# Substitutions in a minibinder against an Ostreococcus tauri hydrolase

The target was a P-loop containing nucleoside triphosphate hydrolase from Ostreococcus tauri, or possibly one domain of it.

Target sequence: MSGASVHASASGPKSTREATKLLGLTGSVGMGKSTVASMFRELGIAVMDADATVHELYAPNGAAVAVVREMFGDQVVDASGGVDRRALGEIVIGDAEKMAALERAVHPLVDRAREDFVASREGDVAIVFDIPLLYEKGYETTMDAVCVVSTGCEKTQRARVLGRDGMTPEKFEGILARQMPDAEKRARADYVIDTSLSLEETRARVEEVLRAVVERR

Starting binder sequence: SVLDGMTDEEKERKFRRQNRQFRLFREFLREMINRYPGTPYGRKLQELYDRFSRLLREFQRLLRQPELDFDELQDVSDDLLDVFREYFEMMMEN

Modelled complex:
Amino acid sequence: MSGASVHASASGPKSTREATKLLGLTGSVGMGKSTVASMFRELGIAVMDADATVHELYAPNGAAVAVVREMFGDQVVDASGGVDRRALGEIVIGDAEKMAALERAVHPLVDRAREDFVASREGDVAIVFDIPLLYEKGYETTMDAVCVVSTGCEKTQRARVLGRDGMTPEKFEGILARQMPDAEKRARADYVIDTSLSLEETRARVEEVLRAVVERR
Amino acid sequence: SVLDGMTDEEKERKFRRQNRQFRLFREFLREMINRYPGTPYGRKLQELYDRFSRLLREFQRLLRQPELDFDELQDVSDDLLDVFREYFEMMMEN
Repeated sequence: MSGASVHASASGPKSTREATKLLGLTGSVGMGKSTVASMFRELGIAVMDADATVHELYAPNGAAVAVVREMFGDQVVDASGGVDRRALGEIVIGDAEKMAALERAVHPLVDRAREDFVASREGDVAIVFDIPLLYEKGYETTMDAVCVVSTGCEKTQRARVLGRDGMTPEKFEGILARQMPDAEKRARADYVIDTSLSLEETRARVEEVLRAVVERR
Repeated sequence: SVLDGMTDEEKERKFRRQNRQFRLFREFLREMINRYPGTPYGRKLQELYDRFSRLLREFQRLLRQPELDFDELQDVSDDLLDVFREYFEMMMEN
């Protein structure tokens, strides 16, 4: 059942006297962010996956399920026991007071999950927060450093994304329209990881970034 | 149509209740914008706010007419509700 690294030593890089460094990891769709996140995990660095965290909140037994059920009734819970997003939308869309109440109730759950994750990693040299909309939502202000994953090449990005099942050019352009342009992300980032290179080269860059973050005073 | 089977008085009450919710949502979007100053997310919220405000002005103009055009009110209401939906999806993303 556990997805934890059960065969590896529990020891990863440890901070002796300094606060854990908080490294934001972001990148536009198709830039290889999940690959880079896995590489940080291979080095023993804890990675909080923002998408998985939100999914878990609304999944069966997730913290958001009880909250929205209490607020809006059983009709917002689906047959599996998770939040029924369509049913929830039908209740709050067009109702500003209920929309605001939902936002107030759910926003702290994400914050609490982040705080709990940080607390569970006391003593670690660094933690990675994998946040697709990091800049778009202003989360960079809460990080010690930000790392952007990029191919540096729109053609490479496009090829990777359009090769996915169910992806269309129209869907891809819609996703891009909602994100900060890659060039702007690269310009603002403390570190850039180029995933157009080999996996071996990318891994070496990840190690280099980690060292730089840990040495940052 | 969501208006089918309603009297003119019922339709007018529906749209006036919606107008209250639309004013409150514009205020809510402004609050959210103020929470994210100088960020791309804040700029997206500003775009939503500006579009919502234009649509709301048209909706209110229609509500001030001596004789209400319920079909046109419903069309503008649907556009306003699309902005609600867009915000909902943004909120649920993270």

All structures and binding effects described here were computed, not observed in experiments.

## Variant 1

The binder received Arg35→Met and Tyr87→His. Arg35, in helix 1, had formed a salt bridge with target Glu103, and Tyr87, in helix 3, had rested on target Met99. Predicted binding was essentially unchanged, so the starting design remained the current lead. Met35 touched target His107 and His87 stayed on Met99. The new packing may have offset the lost salt bridge.

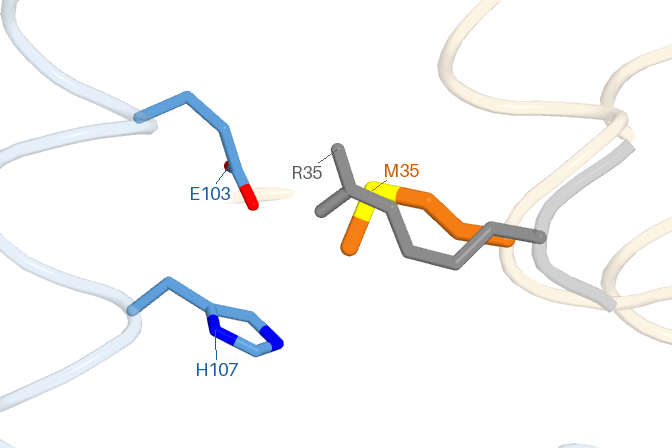
Arg35→Met beside target Glu103 and His107, with the old side chain gray, the new one orange and target residues blue. Throughout, dashed lines are the polar contacts of just the one model drawn; the text goes by what most predictions agree on, which may be fewer bonds.

## Variant 2

Arg35→Tyr was paired with Phe88→Tyr. Arg35 had bridged to target Glu103, while Phe88, in helix 3, had lain against target Leu88, Gly89, Val92, Ile93 and Met99. The variant was predicted to bind better and became the current lead.

Binder Tyr88 kept that packing and added hydrogen bonds to the backbone of target Arg85 and Gly89, while binder Tyr87 gained one to target Glu103. Tyr35 made no lasting contact. The likelier contributor was therefore Tyr88, whose hydroxyl could anchor the ring without sacrificing its nonpolar contacts.

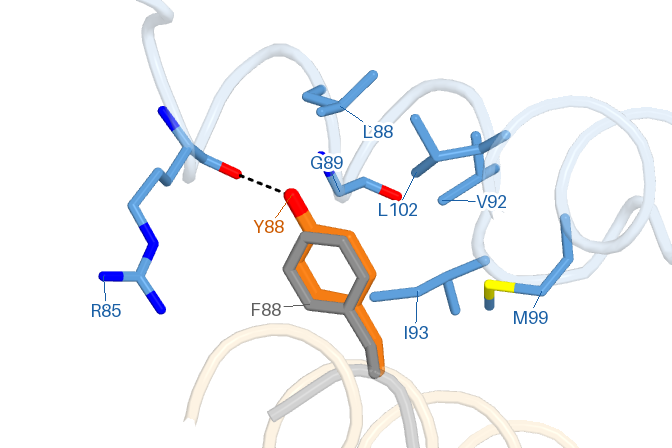
Phe88→Tyr among target Arg85, Leu88, Gly89, Val92, Ile93 and Met99.

## Variant 3

This variant combined Phe28→Ser, Leu81→Met and Tyr87→Glu. Phe28, in helix 1, had covered target Met99, Ala100 and Glu103. Leu81, in helix 3, had grazed target Ile93 and Gly94, and Tyr87 had engaged Met99 and Glu103. The substitutions were predicted to weaken binding. Met81 made fuller contact, but Ser28 lost the target and Glu87 placed a negative charge near Glu103. Lost packing and repulsion probably both contributed.

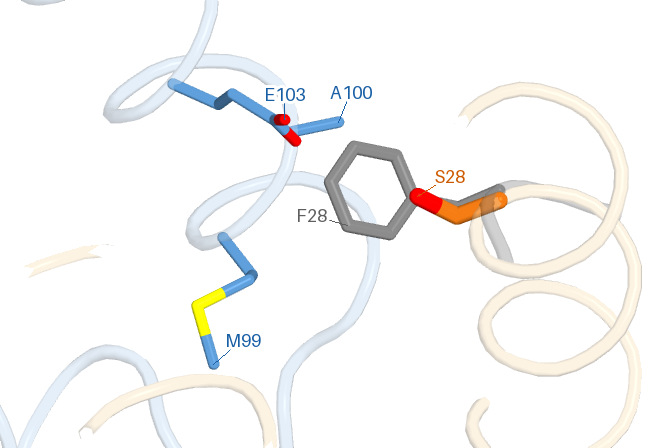
Phe28→Ser opposite target Met99, Ala100 and Glu103.

## Variant 4

Phe28→His and Tyr87→Gln replaced two rings lying on target Met99 and Glu103, and Pro40→Ala altered a helix 2 residue touching target Glu136. This variant was predicted to bind worse. Ala40 added target Met180, but His28 retained only target Ala100, and Gln87 scarcely reached its former partners. Smaller, more polar side chains apparently covered the Met99 surface less well.

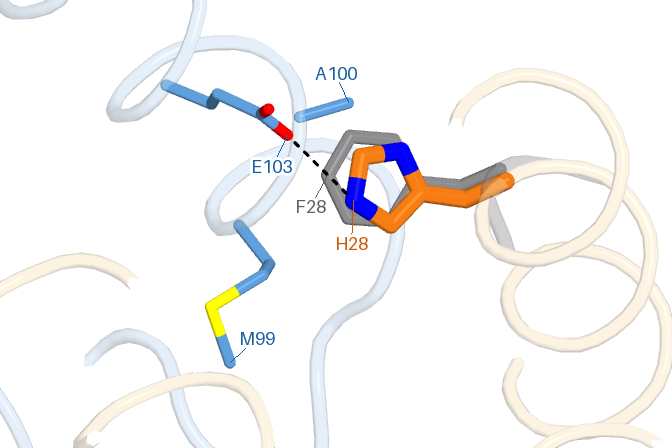
Phe28→His near target Met99, Ala100 and Glu103.

## Variant 5

The substitutions were Phe25→Leu, in helix 1, and Phe84→Tyr, in helix 3. Phe25 had touched target Ala96, and Phe84 had lain along the target loop and helix start from Ile93 to Ala96. Binding was predicted to weaken greatly. Leu25 kept Ala96 and added Gly94, whereas Tyr84 left the loop for target Met99. Binder Gln21 also lost target Asp95 and Glu97. The added hydroxyl may have fitted poorly against the loop, although Leu25 could have shared responsibility.

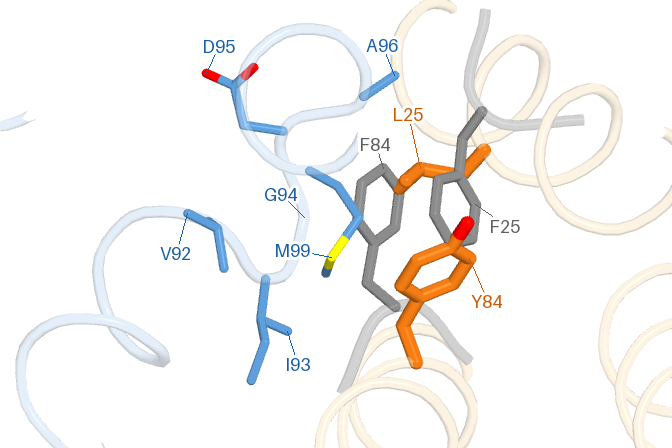
Phe84→Tyr and Phe25→Leu beside target Val92 to Ala96 and Met99.

## Variant 6

Leu24→Asp, Tyr41→Glu and Tyr88→Thr were made together. Leu24 had touched target Glu97, Tyr41 had contacted target Lys137 and hydrogen-bonded backbone to backbone with target Glu136, and Tyr88 had occupied the patch around target Val92. The variant was predicted to bind far worse, and it adopted a different pose. Asp24 lay on target Gly94, Glu41 only brushed its former partners, and Thr88 made no stable contact. Removing bulky side chains from separate patches probably left too little to hold the original arrangement.

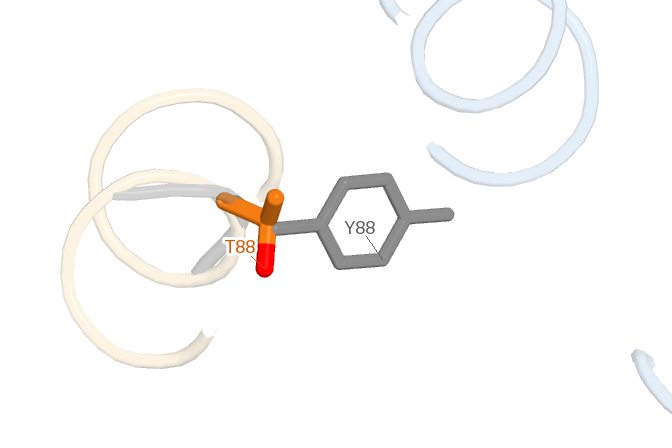
Tyr88→Thr with the old binder superposed on the new pose, and no target residue near enough to draw.

## Variant 7

Asp82→Glu changed a helix 3 residue with no stable target contact, and Phe84→Trp enlarged the ring on target Ile93 to Ala96. The pair was predicted to weaken binding. Glu82 stayed out of contact, and Trp84 kept the loop while adding target Met99. However, binder Gln21 lost its hydrogen bond to target Glu97, and binder Leu24 and Phe25 lost their packing. The larger ring may have displaced helix 1.

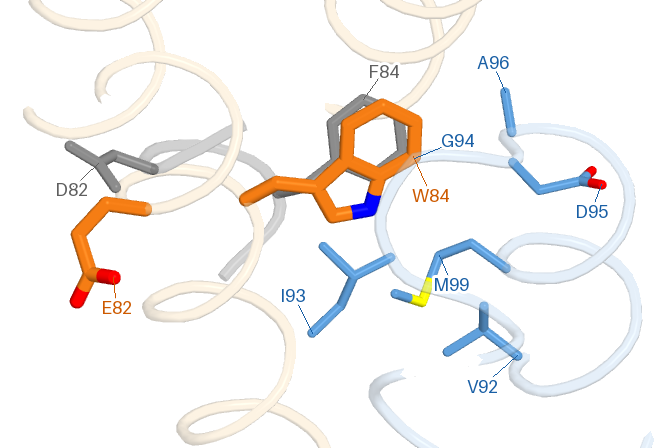
Phe84→Trp and Asp82→Glu, shown with target Val92 to Ala96 and Met99.

## Variant 8

Helix 3 received Phe84→Trp, Tyr88→Arg and Met92→Val. Phe84 and Tyr88 had both touched target Ile93, and Met92 had rested on target Tyr58 and Arg85. Predicted binding was far weaker. No reliable binding arrangement emerged, so new contacts could not be assigned. A charge facing a largely nonpolar patch was one plausible cause.

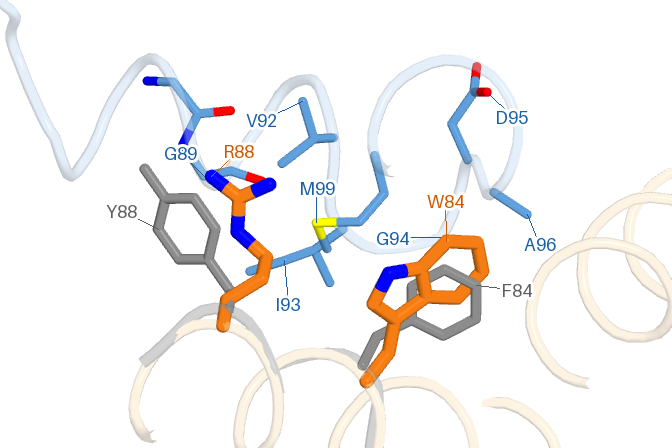
Tyr88→Arg and Phe84→Trp overlaid on the earlier pose, near target Leu88, Gly89, Val92 to Ala96 and Met99.

## Variant 9

Phe84→Ser, Arg85→Leu and Tyr88→Lys replaced three binder residues that all touched target Ile93. This combination was predicted to bind much worse. Ser84 and Leu85 made no lasting contacts, and Lys88 kept only Ile93, without the backbone hydrogen bonds. Losing both rings probably removed much of the interface's nonpolar core.

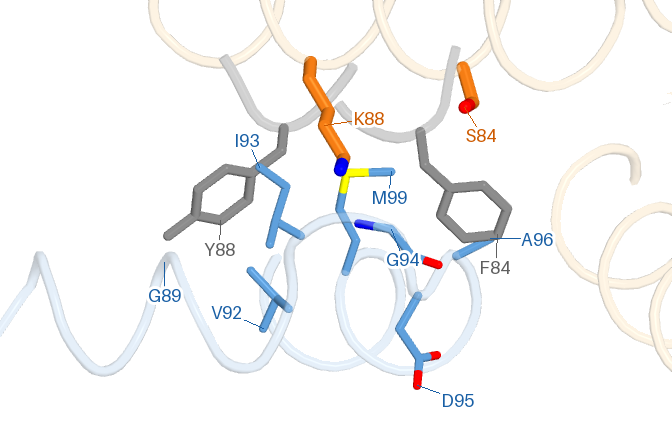
Tyr88→Lys and Phe84→Ser facing target Gly89, Val92 to Ala96 and Met99.

## Variant 10

Phe84→Ala removed the ring on target Ile93 to Ala96, and Tyr88→Phe removed the hydroxyl bonded to the target backbone. Together they were predicted to weaken binding. Phe88 still packed extensively, reaching target Leu102, but Ala84 only grazed target Ile93 and Met99. Both the missing bulk and the missing hydrogen bonds could have mattered.

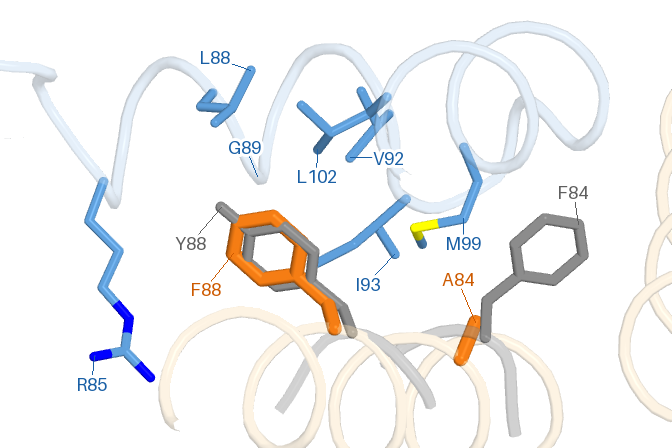
Tyr88→Phe and Phe84→Ala near target Leu88, Gly89, Val92, Ile93, Met99 and Leu102.

## Variant 11

Arg20→Ala was combined with Asn94→Tyr. Arg20, in helix 1, had formed a salt bridge with target Glu97, and the C-terminal Asn94 had touched target Val54. Binding was predicted to stay about the same, and the current lead was retained. Ala20 lost contact, while Tyr94 spread over target Ala50, Val54, Val110 and Tyr139. Either the effects cancelled or neither position contributed much.

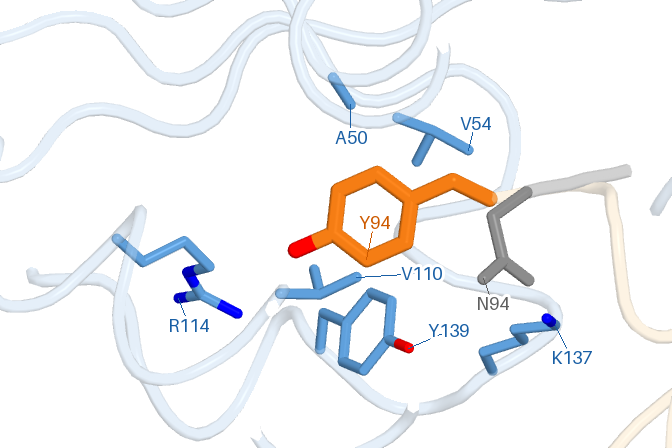
Asn94→Tyr among target Ala50, Val54, Val110, Arg114, Lys137 and Tyr139.

## Variant 12

Arg20→Gly and Gln21→Trp altered neighbors in helix 1. Arg20 had paired with target Glu97, while Gln21 had touched target Asp95 and hydrogen-bonded to Glu97 and the Ala96 backbone. The variant was predicted to bind worse. Gly20 made no contact, and Trp21 kept only Asp95. Since variant 11 had tolerated losing the salt bridge, the loss of Gln21's hydrogen bonds or glycine's loosening of the helix seemed likelier explanations.

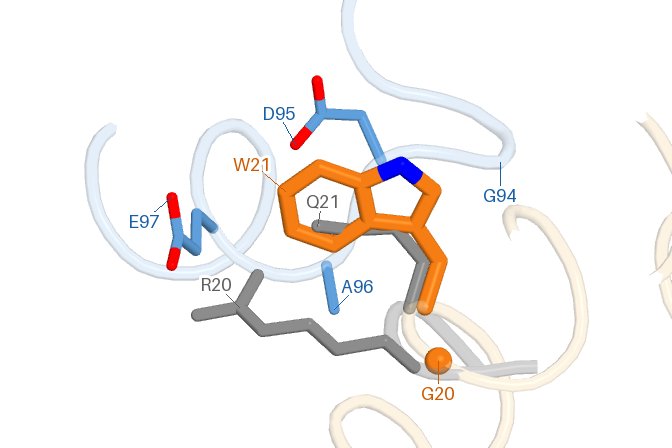
Gln21→Trp and Arg20→Gly beside target Gly94, Asp95, Ala96 and Glu97.

## Variant 13

Thr39→Glu and Tyr41→Trp lay where a binder loop entered helix 2. Both original residues had touched target Lys137 and hydrogen-bonded to the backbone of target Glu136. The substitutions were predicted to weaken binding severely, and no dependable pose was obtained. An acid near Glu136 or a larger ring may have disrupted this close backbone approach, but no contacts were available to confirm either idea.

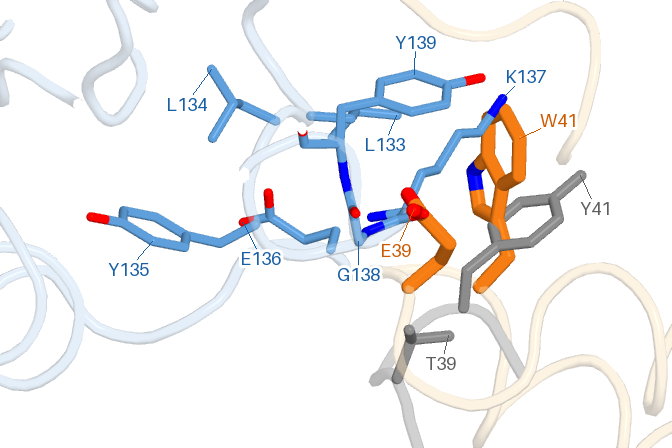
Tyr41→Trp and Thr39→Glu overlaid on the earlier pose, beside target Leu133 to Tyr139.

## Variant 14

Leu81→Met was paired with Tyr87→Trp. Leu81 had lightly touched target Ile93 and Gly94, and Tyr87 had lain on target Met99 while hydrogen-bonding to Glu103. Far weaker binding was predicted. Met81 packed more fully and Trp87 kept Met99, but the hydrogen bond disappeared. Binder Phe25 lost target Ala96, and binder Phe28 lost Met99. The bulkier ring may have crowded helix 1, although these changes did not fully explain the size of the loss.

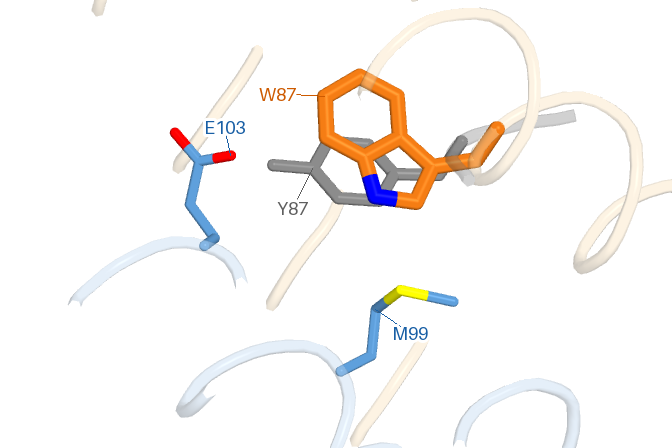
Tyr87→Trp next to target Met99 and Glu103.

## Variant 15

Glu31→Gln neutralized a helix 1 residue that had formed a salt bridge with target Arg104, and Phe84→Leu replaced the ring on target Ile93 to Ala96. The pair was predicted to bind worse. Gln31 lost contact, and Leu84 only skimmed target Ile93, Gly94 and Met99. Leucine probably followed the loop less closely than a flat ring, though the lost salt bridge was an alternative cause.

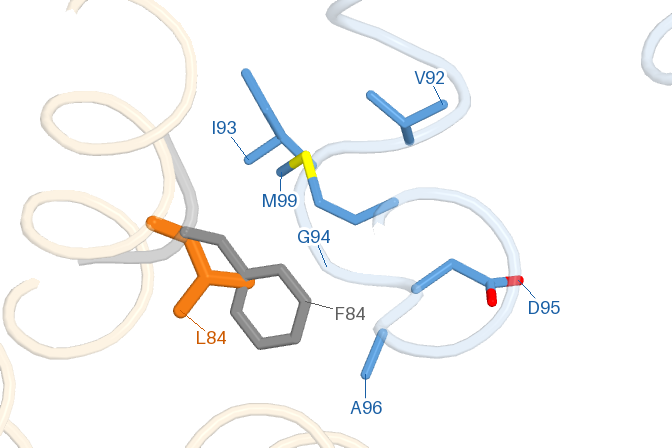
Phe84→Leu against target Val92 to Ala96 and Met99.

## Variant 16

This variant carried Phe15→Val, Tyr35→Arg and Pro40→Phe. Phe15 and Tyr35, both in helix 1, had made no stable target contact, and Pro40 had touched only target Glu136. The substitutions were predicted to strengthen binding, and the variant became the current lead.

Val15 remained out of contact, Arg35 restored the salt bridge with target Glu103, and Phe40 extended across target Glu136, Arg178, Gln179 and Met180. Binder Lys44 and Glu93 gained hydrogen bonds to the Ala177 backbone and Lys137 of the target, respectively. The wider packing and recovered charge pair were both plausible contributors.

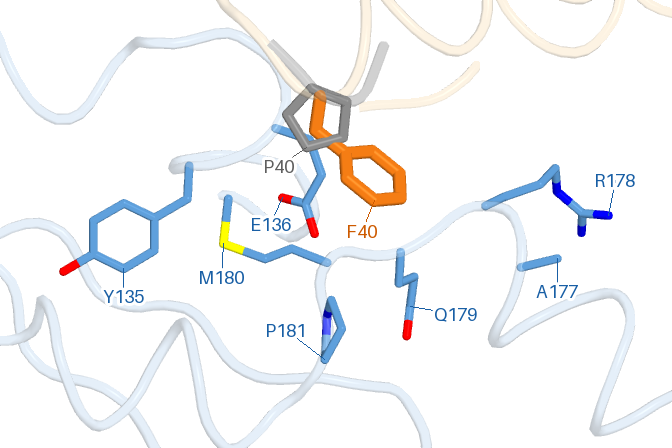
Pro40→Phe beside target Tyr135, Glu136 and Ala177 to Pro181.

## Variant 17

The substitutions were Phe40→Ile, Phe84→His and Arg85→Tyr. Phe40 had spanned target Glu136 and Arg178 to Met180, Phe84 had covered target Ile93 to Asp95, and binder Arg85 had touched Ile93. Binding was predicted to weaken. Ile40 kept only Glu136 and Met180, and Tyr85 stayed on Ile93. His84 gained a hydrogen bond to the target Gly94 backbone but lost Asp95. Reduced packing at positions 40 and 84 probably outweighed the new bond.

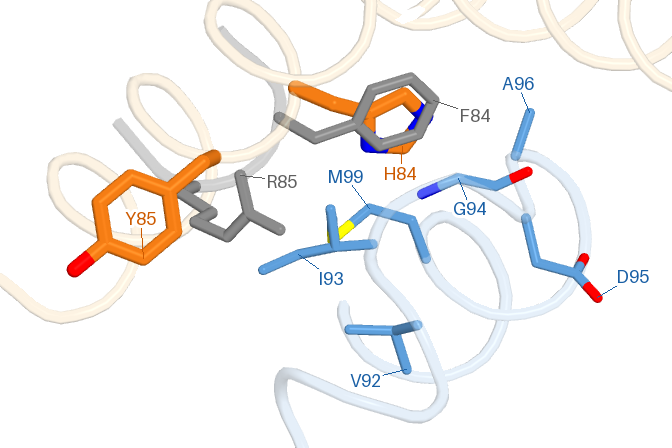
Phe84→His and Arg85→Tyr near target Val92 to Ala96 and Met99.

## Final design

Variant 16 was the best design and was predicted to bind far better than the start, with a confidently modelled interface. Its net substitutions were Phe15→Val, Pro40→Phe and Phe88→Tyr.

Final binder sequence: SVLDGMTDEEKERKVRRQNRQFRLFREFLREMINRYPGTFYGRKLQELYDRFSRLLREFQRLLRQPELDFDELQDVSDDLLDVFREYYEMMMEN

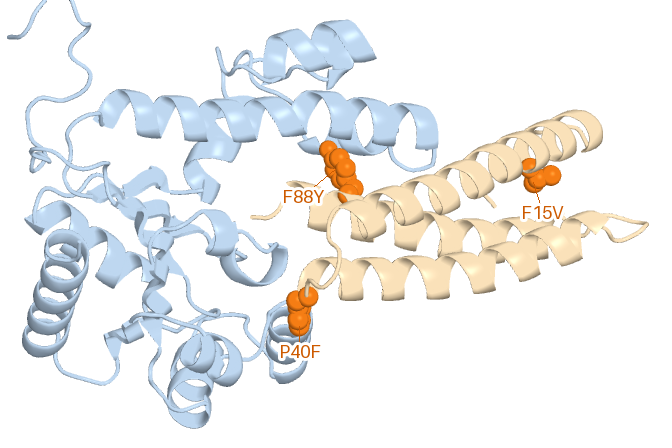
The final complex, with the target pale blue, the binder pale orange and side chains that differ from the start as orange spheres.

## What the predictions favored

Every variant combined substitutions, so preferences at single positions remained inferences. The predictions favored an aromatic cluster on the target surface from Leu88 to Glu103. Binder position 88 suited tyrosine, which joined nonpolar packing to backbone hydrogen bonds. Position 84 suited phenylalanine, as every variant with a smaller, larger or more polar residue there fared worse. Binder Phe28 and Tyr87 covered target Met99, although histidine at 87 was tolerated in the starting design.

A second patch favored a broad ring at binder position 40, reaching target Arg178 to Met180, with Thr39 and Tyr41 left intact beside target Glu136 and Lys137. Around the cluster, the favored design kept binder Gln21 for hydrogen bonding and Arg35 opposite target Glu103, while positions 20 and 94 appeared more permissive. The predictions argued against small or charged residues at binder positions 28 and 88, an acid at 87, and tryptophan at 21, 41, 84 or 87.